# Reading a predicted antibody interface on a *Streptomyces* monooxygenase

The target is an antibiotic biosynthesis monooxygenase from unclassified *Streptomyces*.

Target sequence: MSDDGTYWSSASWQVTEGKADEFIARWTDFLNWTNETTDGVLSGRLVRDAGDPHHFLSFGSWRDADAIDAWRADPQFAVHFGACRAVCEDVRAASYEVVVSG

Starting design, an antibody Fv: VH: QVQLQQSGTELKKPGASVKISCKATGYLSPHDGMEWIKQRPGHGLEWIGEIFPQKGRTNYNENFKGKATFTANTSSNTVYMQLSSLTSEDSAVYYCARHDIITDKRYWGQGTLVTVSA VL: DIVMTQSQKFMSTSVGDRVSVTCKASQNVYDLLAWYQEKPGQSPKTLIYSVSKRFSGVPDRFTGSASGTDFTLTITNVQSEDLAEYFCQQQVSAPFTFGGGTKLEIK

Predicted complex (target, then binder):
């Protein structure tokens, strides 16, 4: 059921040159924390831009929108998200609802 | 660019209450928190609490529970703080700030002076 | 509550100098540390967020750094308009506490 969630979180990460391996490690820690402690997360993915090795997109699939909100409200979210952001030049994030599935 | 506009100076007597406002220009997303901070001469800056207007979630500093109450009008992008049972200790400049939790950036309002005197 | 300590309340410097404002957290605050500038008669403005990232419009002569729970705001080539009070704030857990402030005077 991991990829069938109706609600998604996503972020675009522009990682500081030379810091991509460190970013992946920090995002992995963030994913592990999310999976271990957060109710309602179904799956998470981090993908690398084929045209820019320092640009990544992350995706989370969630049971409902309230689960995303609770996740972002957890103090440990600020710690983990902040650790990822610290090795980036820019980050943008939002919540989404699936409108088309294939 | 987001701008914050706070309501004007308040002069109150002990025992009264006051409600001050903070209006944001532009859209407030679900991950925008609106914070309130107290500044008294010689006492530095004290974080009062926050409200996430789109979700209605509030979080208060324990020292201000029962003193401060936050509300929001999302259609006007305005948040309010009510201070109850005013004493001279409540005389301060009160700032609102917008906190973007994704970037961790804060944008400050201009401040509202509240003076409580007999 | 996490205590943020700015041990120097006042500092004095001259135009062109380098000065460092320090802030110590009572426990780990990770990268969740900001610096604010409050000029006389003005509201606080964000200088630095996430320990070392400059807010829009902040000159590159302002830099932030950390070593463990010790945080430093460094101002190089100090200018007369840098006359202000500087505050740190932790953003790990509520209440999001501030340091006591450091007033920078320019000779």
């Amino acid at each position: 059921m991991s990829d069938d969630g109706t609600y998604w979180s996503s972020a675009s990460w522009q990682v500081t040159e030379g810091k991509a391996d460190e970013f992946i490690a920090r995002w992995t820690d963030f994913l592990n924390w999310t999976n271990e402690t957060t109710d309602g997360v179904l799956s998470g993915r981090l993908v690398r831009d084929a045209g820019d090795p320092h640009h990544f997109l992350s995706f989370g699939s969630w049971r409902d929108a309230d689960a995303i909100d609770a996740w972002r409200a957890d103090p440990q979210f600020a710690v983990h998200f902040g650790a990822c952001r610290a090795v980036c030049e820019d980050v943008r994030a939002a919540s989404y609802e699936v409108v088309v599935s294939g | 660019q987001v701008q914050l506009q706070q309501s004007g100076t308040e002069l109150k007597k002990p025992g009264a209450s006051v409600k001050i406002s903070c209006k944001a220009t532009g859209y407030l997303s679900p991950h925008d928190g609106m914070e309130w901070i107290k500044q008294r001469p010689g006492h530095g800056l004290e974080w009062i609490g926050e409200i996430f207007p789109q979700k209605g979630r509030t979080n208060y500093n324990e020292n201000f529970k029962g003193k401060a109450t936050f509300t929001a009008n999302t259609s006007s992008n305005t948040v309010y703080m009510q201070l109850s049972s005013l004493t001279s200790e409540d005389s301060a400049v009160y700032y609102c700030a917008r906190h973007d939790i994704i970037t961790d950036k804060r944008y400050w309002g201009q401040g509202t002076l509240v003076t409580v005197s007999a | 509550d996490i205590v943020m300590t700015q041990s120097q309340k006042f500092m004095s410097t001259s135009v062109g100098d380098r000065v460092s404002v320090t802030c110590k957290a009572s426990q780990n605050v990770y990268d969740l540390l900001a610096w604010y500038q409050e000029k006389p008669g003005q509201s606080p403005k964000t200088l630095i967020y996430s320990v070392s990232k400059r807010f829009s419009g902040v000159p590159d002569r302002f830099t932030g750094s950390a070593s463990g729970t010790d945080f430093t705001l460094t101002i190089t080539n100090v200018q007369s308009e840098d006359l202000a009070e500087y505050f740190c704030q932790q953003q790990v857990s509520a209440p999001f506490t501030f340091g006591g402030g450091t007033k920078l005077e320019i000779k």

Every structure here is a computer model, and every outcome is a prediction computed from such models, not a measurement. Numbering runs sequentially along each chain. H: and L: mark the binder's heavy and light chains; residues without a prefix belong to the target.

## CDR-L1 and its partners on the heavy chain

We begin with H:H31A/L:Y30F, and it is predicted to be strongly damaging. In the starting design, our first reference, H:H31 in CDR-H1 only grazes R72 and A93, while L:Y30 in CDR-L1 packs against V79. The new model gives no reliable placement for either residue. Alanine removes most of the histidine side chain and phenylalanine drops only a hydroxyl, but nothing here separates the two effects. The reference stands.

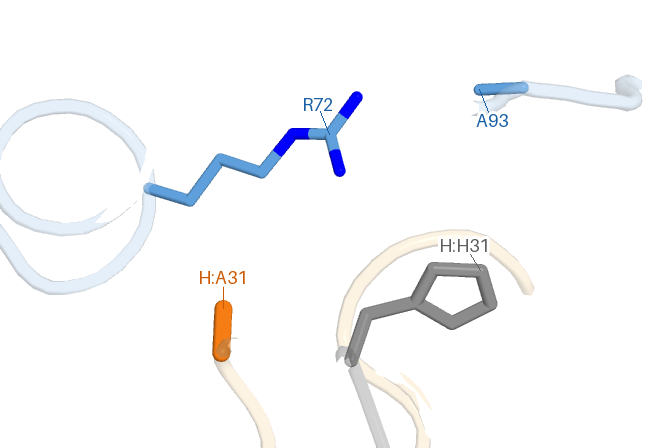
Close-up of H:H31A with target residues R72 and A93; the old side chain is gray, the new one orange and the target blue. The close-ups each come from a single predicted structure, whose polar contacts are dashed; only those that persist from model to model count as bonds in the text.

The next design pairs H:K55Y in CDR-H2 with L:D31W in CDR-L1. Predicted affinity falls a long way. In the reference, H:K55 packs on D69 and forms a salt bridge with it, and L:D31 sits against A86. Neither replacement has a dependable position in the model. One plausible reason is size: tryptophan is far bulkier than aspartate and may not fit beside A86. We keep the reference.

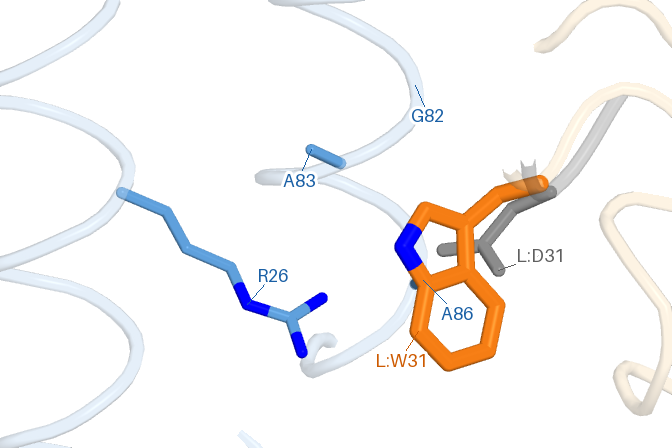
Close-up of L:D31W with target residues R26, G82, A83 and A86.

Now take H:T103D in CDR-H3 with L:V92L in CDR-L3: a large predicted loss. Both original residues touch the target only lightly, H:T103 at R85 and V91, L:V92 at P75 and V79. The binding pose becomes uncertain with the mutations in place. On charge alone, an acid near R85 looks reasonable, so the contacts don't explain this result. Neither mutation is kept.

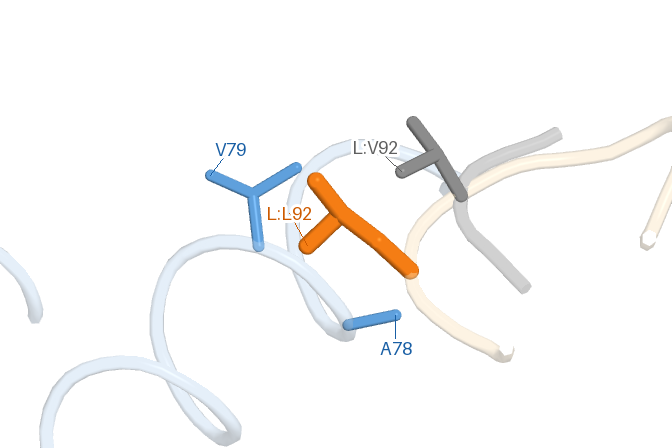
Close-up of L:V92L with target residues A78 and V79.

L:D31E/L:L32M changes two neighbors in CDR-L1, and the pair is predicted to be tolerated, with affinity about level. L:E31 still packs on A86 and adds a salt bridge with R26. L:M32 keeps the L:L32 contacts with A78 and V79. Both swaps preserve character, acid for acid and nonpolar for nonpolar, which probably explains the small effect. With no gain, the reference is unchanged.

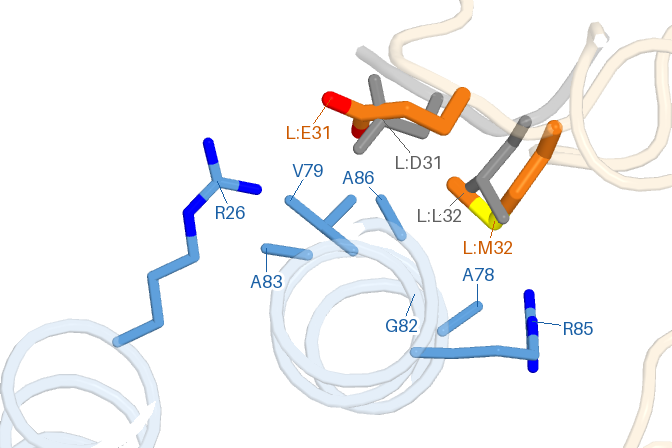
Close-up of L:D31E and L:L32M with target residues R26, A78, V79, G82, A83, R85 and A86.

## CDR-H3 and the 102 position

H:I102G/L:L32Q is next, and it is predicted to be severely damaging. H:I102 packs against F81, V91, R92 and A93, and its backbone hydrogen-bonds to R85; L:L32 packs on A78 and V79. The model no longer places either position with confidence. Glycine has no side chain to fill the space isoleucine occupied, a likely contributor, though L:L32Q may matter too. The reference carries on.

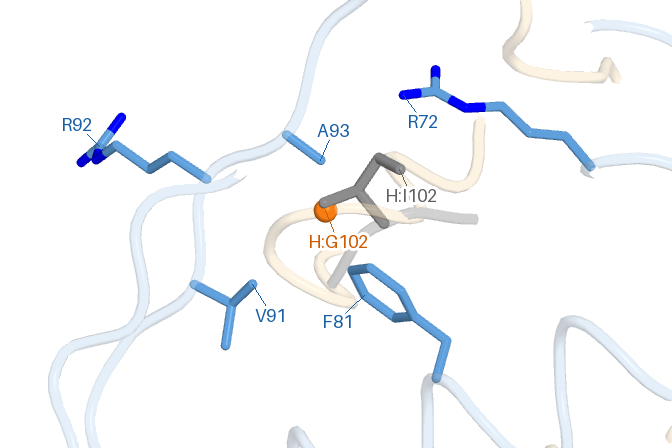
Close-up of H:I102G with target residues R72, F81, V91, R92 and A93.

What about a gentler change at the same place? This design combines H:I102V, L:L32Y and L:V92D, and again the predicted loss is large. The same contacts of H:I102 and L:L32 are at stake, plus the light touch of L:V92 on P75 and V79, and the model settles on no trustworthy pose. L:V92D puts a charge beside nonpolar neighbors, which may hurt, but three mutations share the blame. None is carried forward.

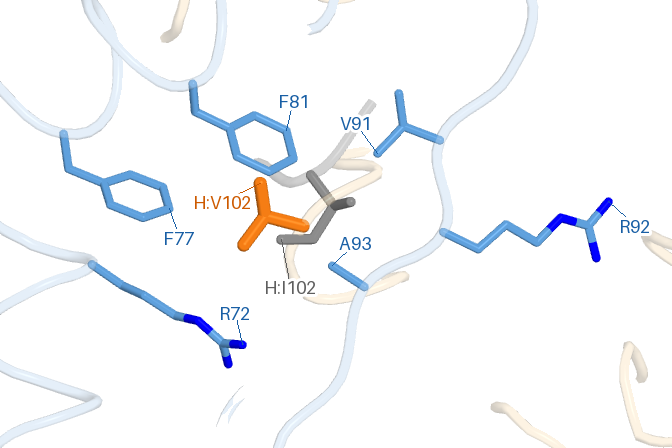
Close-up of H:I102V with target residues R72, F77, F81, V91, R92 and A93.

H:K55H/H:D104G is predicted to be advantageous, and it becomes the new reference. This is surprising on paper, because two salt bridges disappear: H:K55 with D69, and H:D104 with R85. H:H55 still packs on D69, while H:G104 merely brushes R85. The whole pose shifts. H:F52 now packs on A73, and H:R57 reaches A70 and forms a salt bridge with D66. L:Y30 leaves V79 and L:L32 leaves A78. The new CDR-H2 contacts may repay what is lost, but the two mutations cannot be credited separately.

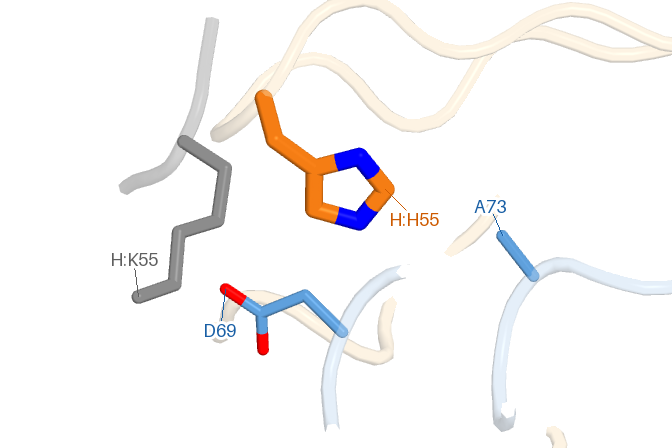
Close-up of H:K55H with target residues D69 and A73.

## CDR-H2 against the acidic helix, with CDR-H3 alongside

From this reference we try H:R57N/H:I101L, for a plain predicted loss. H:N57 keeps its packing on A73 but gives up A70 and the salt bridge with D66. H:L101 holds everything H:I101 had: packing on R72 and F77, and a backbone hydrogen bond to R85. The likelier culprit is therefore position 57, where neutral asparagine cannot pair with an acid. The reference stays.

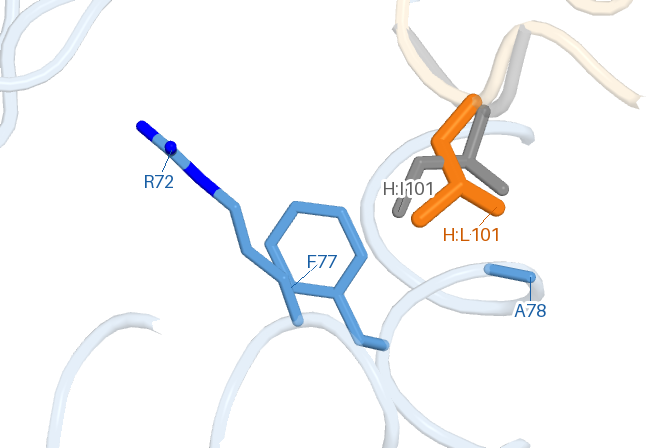
Close-up of H:I101L with target residues R72, F77 and A78.

H:R57S/L:S50T revisits that arginine, and predicted affinity drops sharply. H:S57 barely reaches A73, and the salt bridge with D66 is gone. Nearby, H:N59 loses its side-chain hydrogen bond to the A73 backbone and its packing on P75, while H:H55 picks up A70. In CDR-L2, L:T50 just grazes R85, where L:S50 had no steady contact. Serine is short and uncharged, so losing arginine's reach and charge probably matters. Both mutations are dropped.

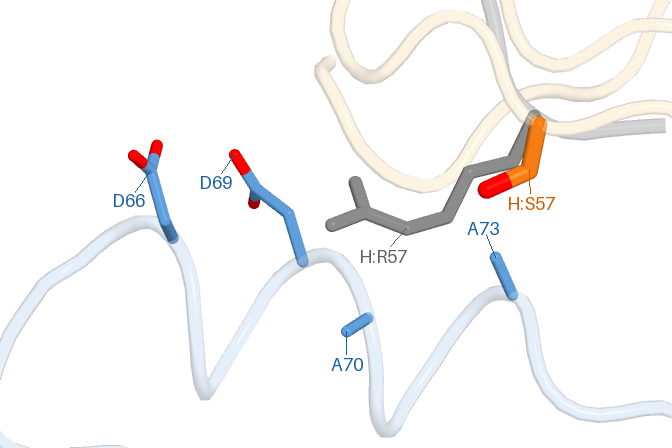
Close-up of H:R57S with target residues D66, D69, A70 and A73.

With H:I102V/H:T103V, the prediction is a large loss. Yet both backbone hydrogen bonds to R85 survive. H:V102 gives up F77, keeps F81 and A93, and gains V91 and R92; L:V92 even adds packing on V79. Valine is slightly smaller than isoleucine, but the contacts hardly account for so big a fall. The reference is retained.

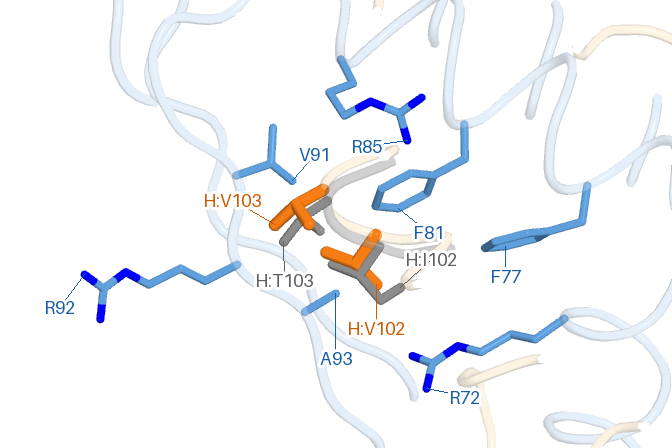
Close-up of H:I102V and H:T103V with target residues R72, F77, F81, R85, V91, R92 and A93.

H:T103E/L:K53Y is predicted to be damaging, though less drastically. H:E103 preserves the backbone hydrogen bond to R85. In CDR-L2, L:K53 had used its side chain to hydrogen-bond to the C88 backbone; L:Y53 only skims A86 and C88. That missing bond is a reasonable suspect, although H:T103E is not cleared. We stay with the reference.

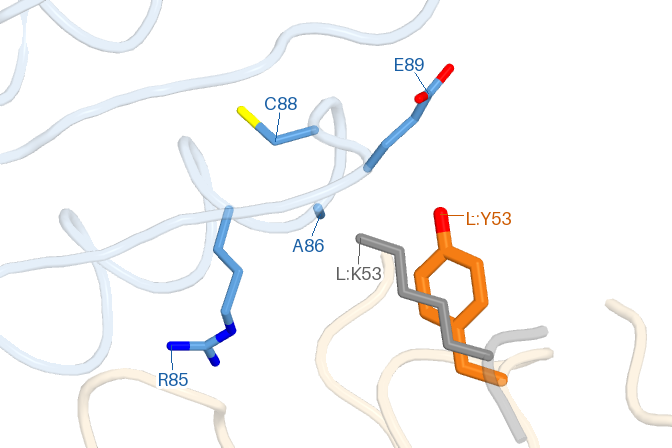
Close-up of L:K53Y with target residues R85, A86, C88 and E89.

## The light chain around R85

Three mutations arrive together: H:G33A in CDR-H1, L:L32E in CDR-L1 and L:S50Q in CDR-L2. They bring a predicted gain, and all three enter the new reference. L:E32 keeps the packing on G82 and adds a salt bridge with R85, while L:Q50 packs on R85. L:Y30 now packs on G82, A83 and A86. In exchange, H:I101 and H:T103 lose their backbone hydrogen bonds to R85, and L:D31 loses a salt bridge with R26. H:A33, like the glycine before it, makes no steady contact. An acid facing R85 is good charge matching and probably helps, but no design isolates it.

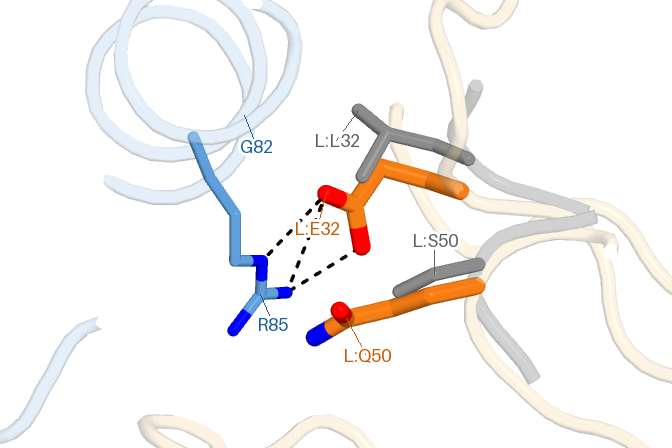
Close-up of L:L32E and L:S50Q with target residues G82 and R85, the old binder laid onto the new pose.

H:G104H/L:Y30L follows, and it is predicted to be heavily damaging. H:G104 barely meets R85, whereas L:Y30 packs on G82, A83 and A86. Neither new side chain can be placed reliably. Leucine lacks tyrosine's aromatic ring and hydroxyl, which may weaken that contact, but histidine at 104 could equally be at fault. The reference holds.

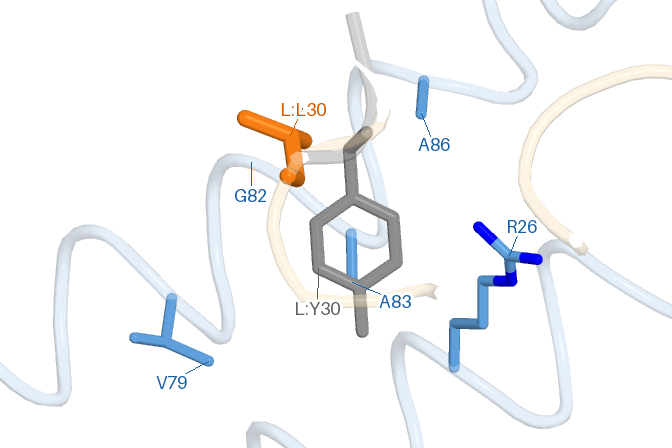
Close-up of L:Y30L with target residues R26, V79, G82, A83 and A86.

Consider H:F52L/H:N59P/H:T103M, where predicted affinity falls steeply. H:F52 packs on A73; H:N59 packs on P75 and hydrogen-bonds through its side chain to the A73 backbone; H:T103 lightly touches R85. The mutated loops have no settled pose. Proline's side chain cannot make asparagine's hydrogen bond, a probable part of the cost. All three mutations are discarded.

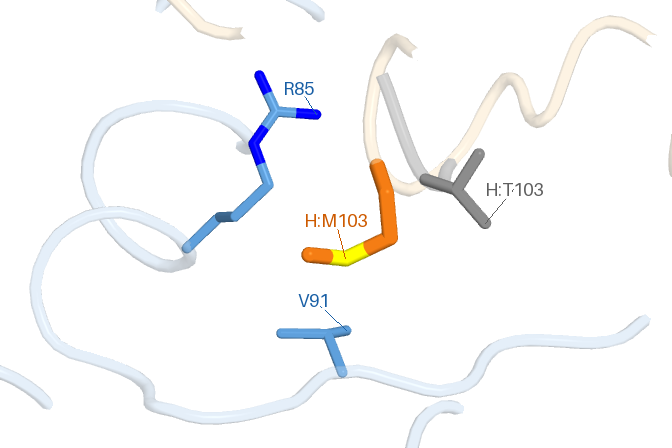
Close-up of H:T103M with target residues R85 and V91.

L:D31E returns, this time with L:A94I in CDR-L3, and the pair is predicted to be advantageous. Both join the reference. L:E31 packs on A86, as the aspartate did. L:I94 packs on P75, where alanine had no steady contact, and L:V92 gains V79. The larger nonpolar side chain at 94 is a sensible explanation, though L:D31E may contribute.

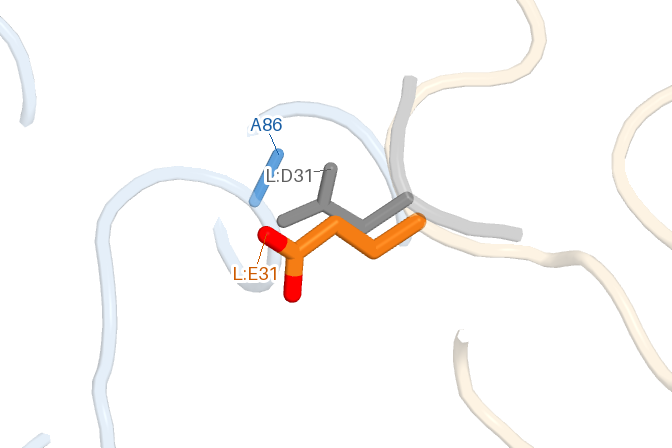
Close-up of L:D31E with target residue A86.

H:H55K/L:Q50S restores the starting residue at both positions, and the outcome is a large predicted loss. H:K55 packs on D69 and takes up a salt bridge with D66, while H:R57 loses its own and hydrogen-bonds to the D66 backbone instead. L:S50 hardly reaches R85, and L:Y30 lets go of G82 and A83. The backbone hydrogen bonds from H:I101 and H:T103 to R85 return, without rescuing the design. Lysine may compete with H:R57 for the same acid. The reference remains in place.

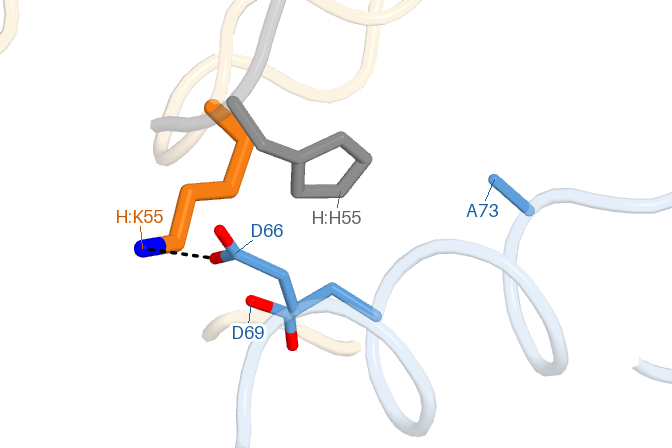
Close-up of H:H55K with target residues D66, D69 and A73.

## The design that leads

The best design overall is the one that adds L:D31E/L:A94I to the earlier gains. It carries H:G33A, H:K55H, H:D104G, L:D31E, L:L32E, L:S50Q and L:A94I, and it is predicted to bind far better than the starting design.

Final design: VH: QVQLQQSGTELKKPGASVKISCKATGYLSPHDAMEWIKQRPGHGLEWIGEIFPQHGRTNYNENFKGKATFTANTSSNTVYMQLSSLTSEDSAVYYCARHDIITGKRYWGQGTLVTVSA VL: DIVMTQSQKFMSTSVGDRVSVTCKASQNVYEELAWYQEKPGQSPKTLIYQVSKRFSGVPDRFTGSASGTDFTLTITNVQSEDLAEYFCQQQVSIPFTFGGGTKLEIK

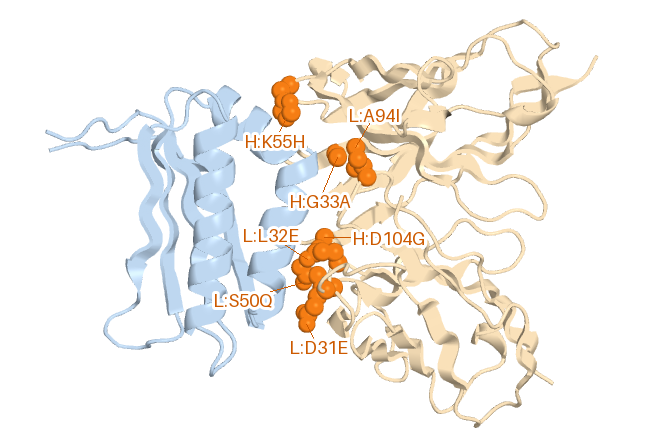
The whole final complex, with the target pale blue, the binder pale orange and the side chains that differ from the start as orange spheres.

## What this target wants from a binder

On the heavy chain, the predictions favor a long, positively charged side chain at 57 to meet D66; both neutral replacements do worse, each with a companion mutation. Histidine suits 55 beside D69 in the leading pose. Aromatic H:F52 and hydrogen-bonding H:N59 look worth keeping near A73 and P75. At 102, isoleucine is the safe nonpolar choice: glycine and valine appear only in losing combinations. Changes at 103 also always accompany losses, for reasons the contacts leave open.

On the light chain, they favor tyrosine at 30, an acid at 31, glutamate at 32 and glutamine at 50 around R85, and isoleucine at 94 against P75. L:V92 and L:K53 are best left alone on this evidence.

Avoid trimming H:R57, crowding it with lysine at 55, or putting tryptophan at L:31. Above all, don't simply count salt bridges: the predictions improve when two are given up and the pose shifts. Since the mutations always came in groups, each lesson is a lead to test singly.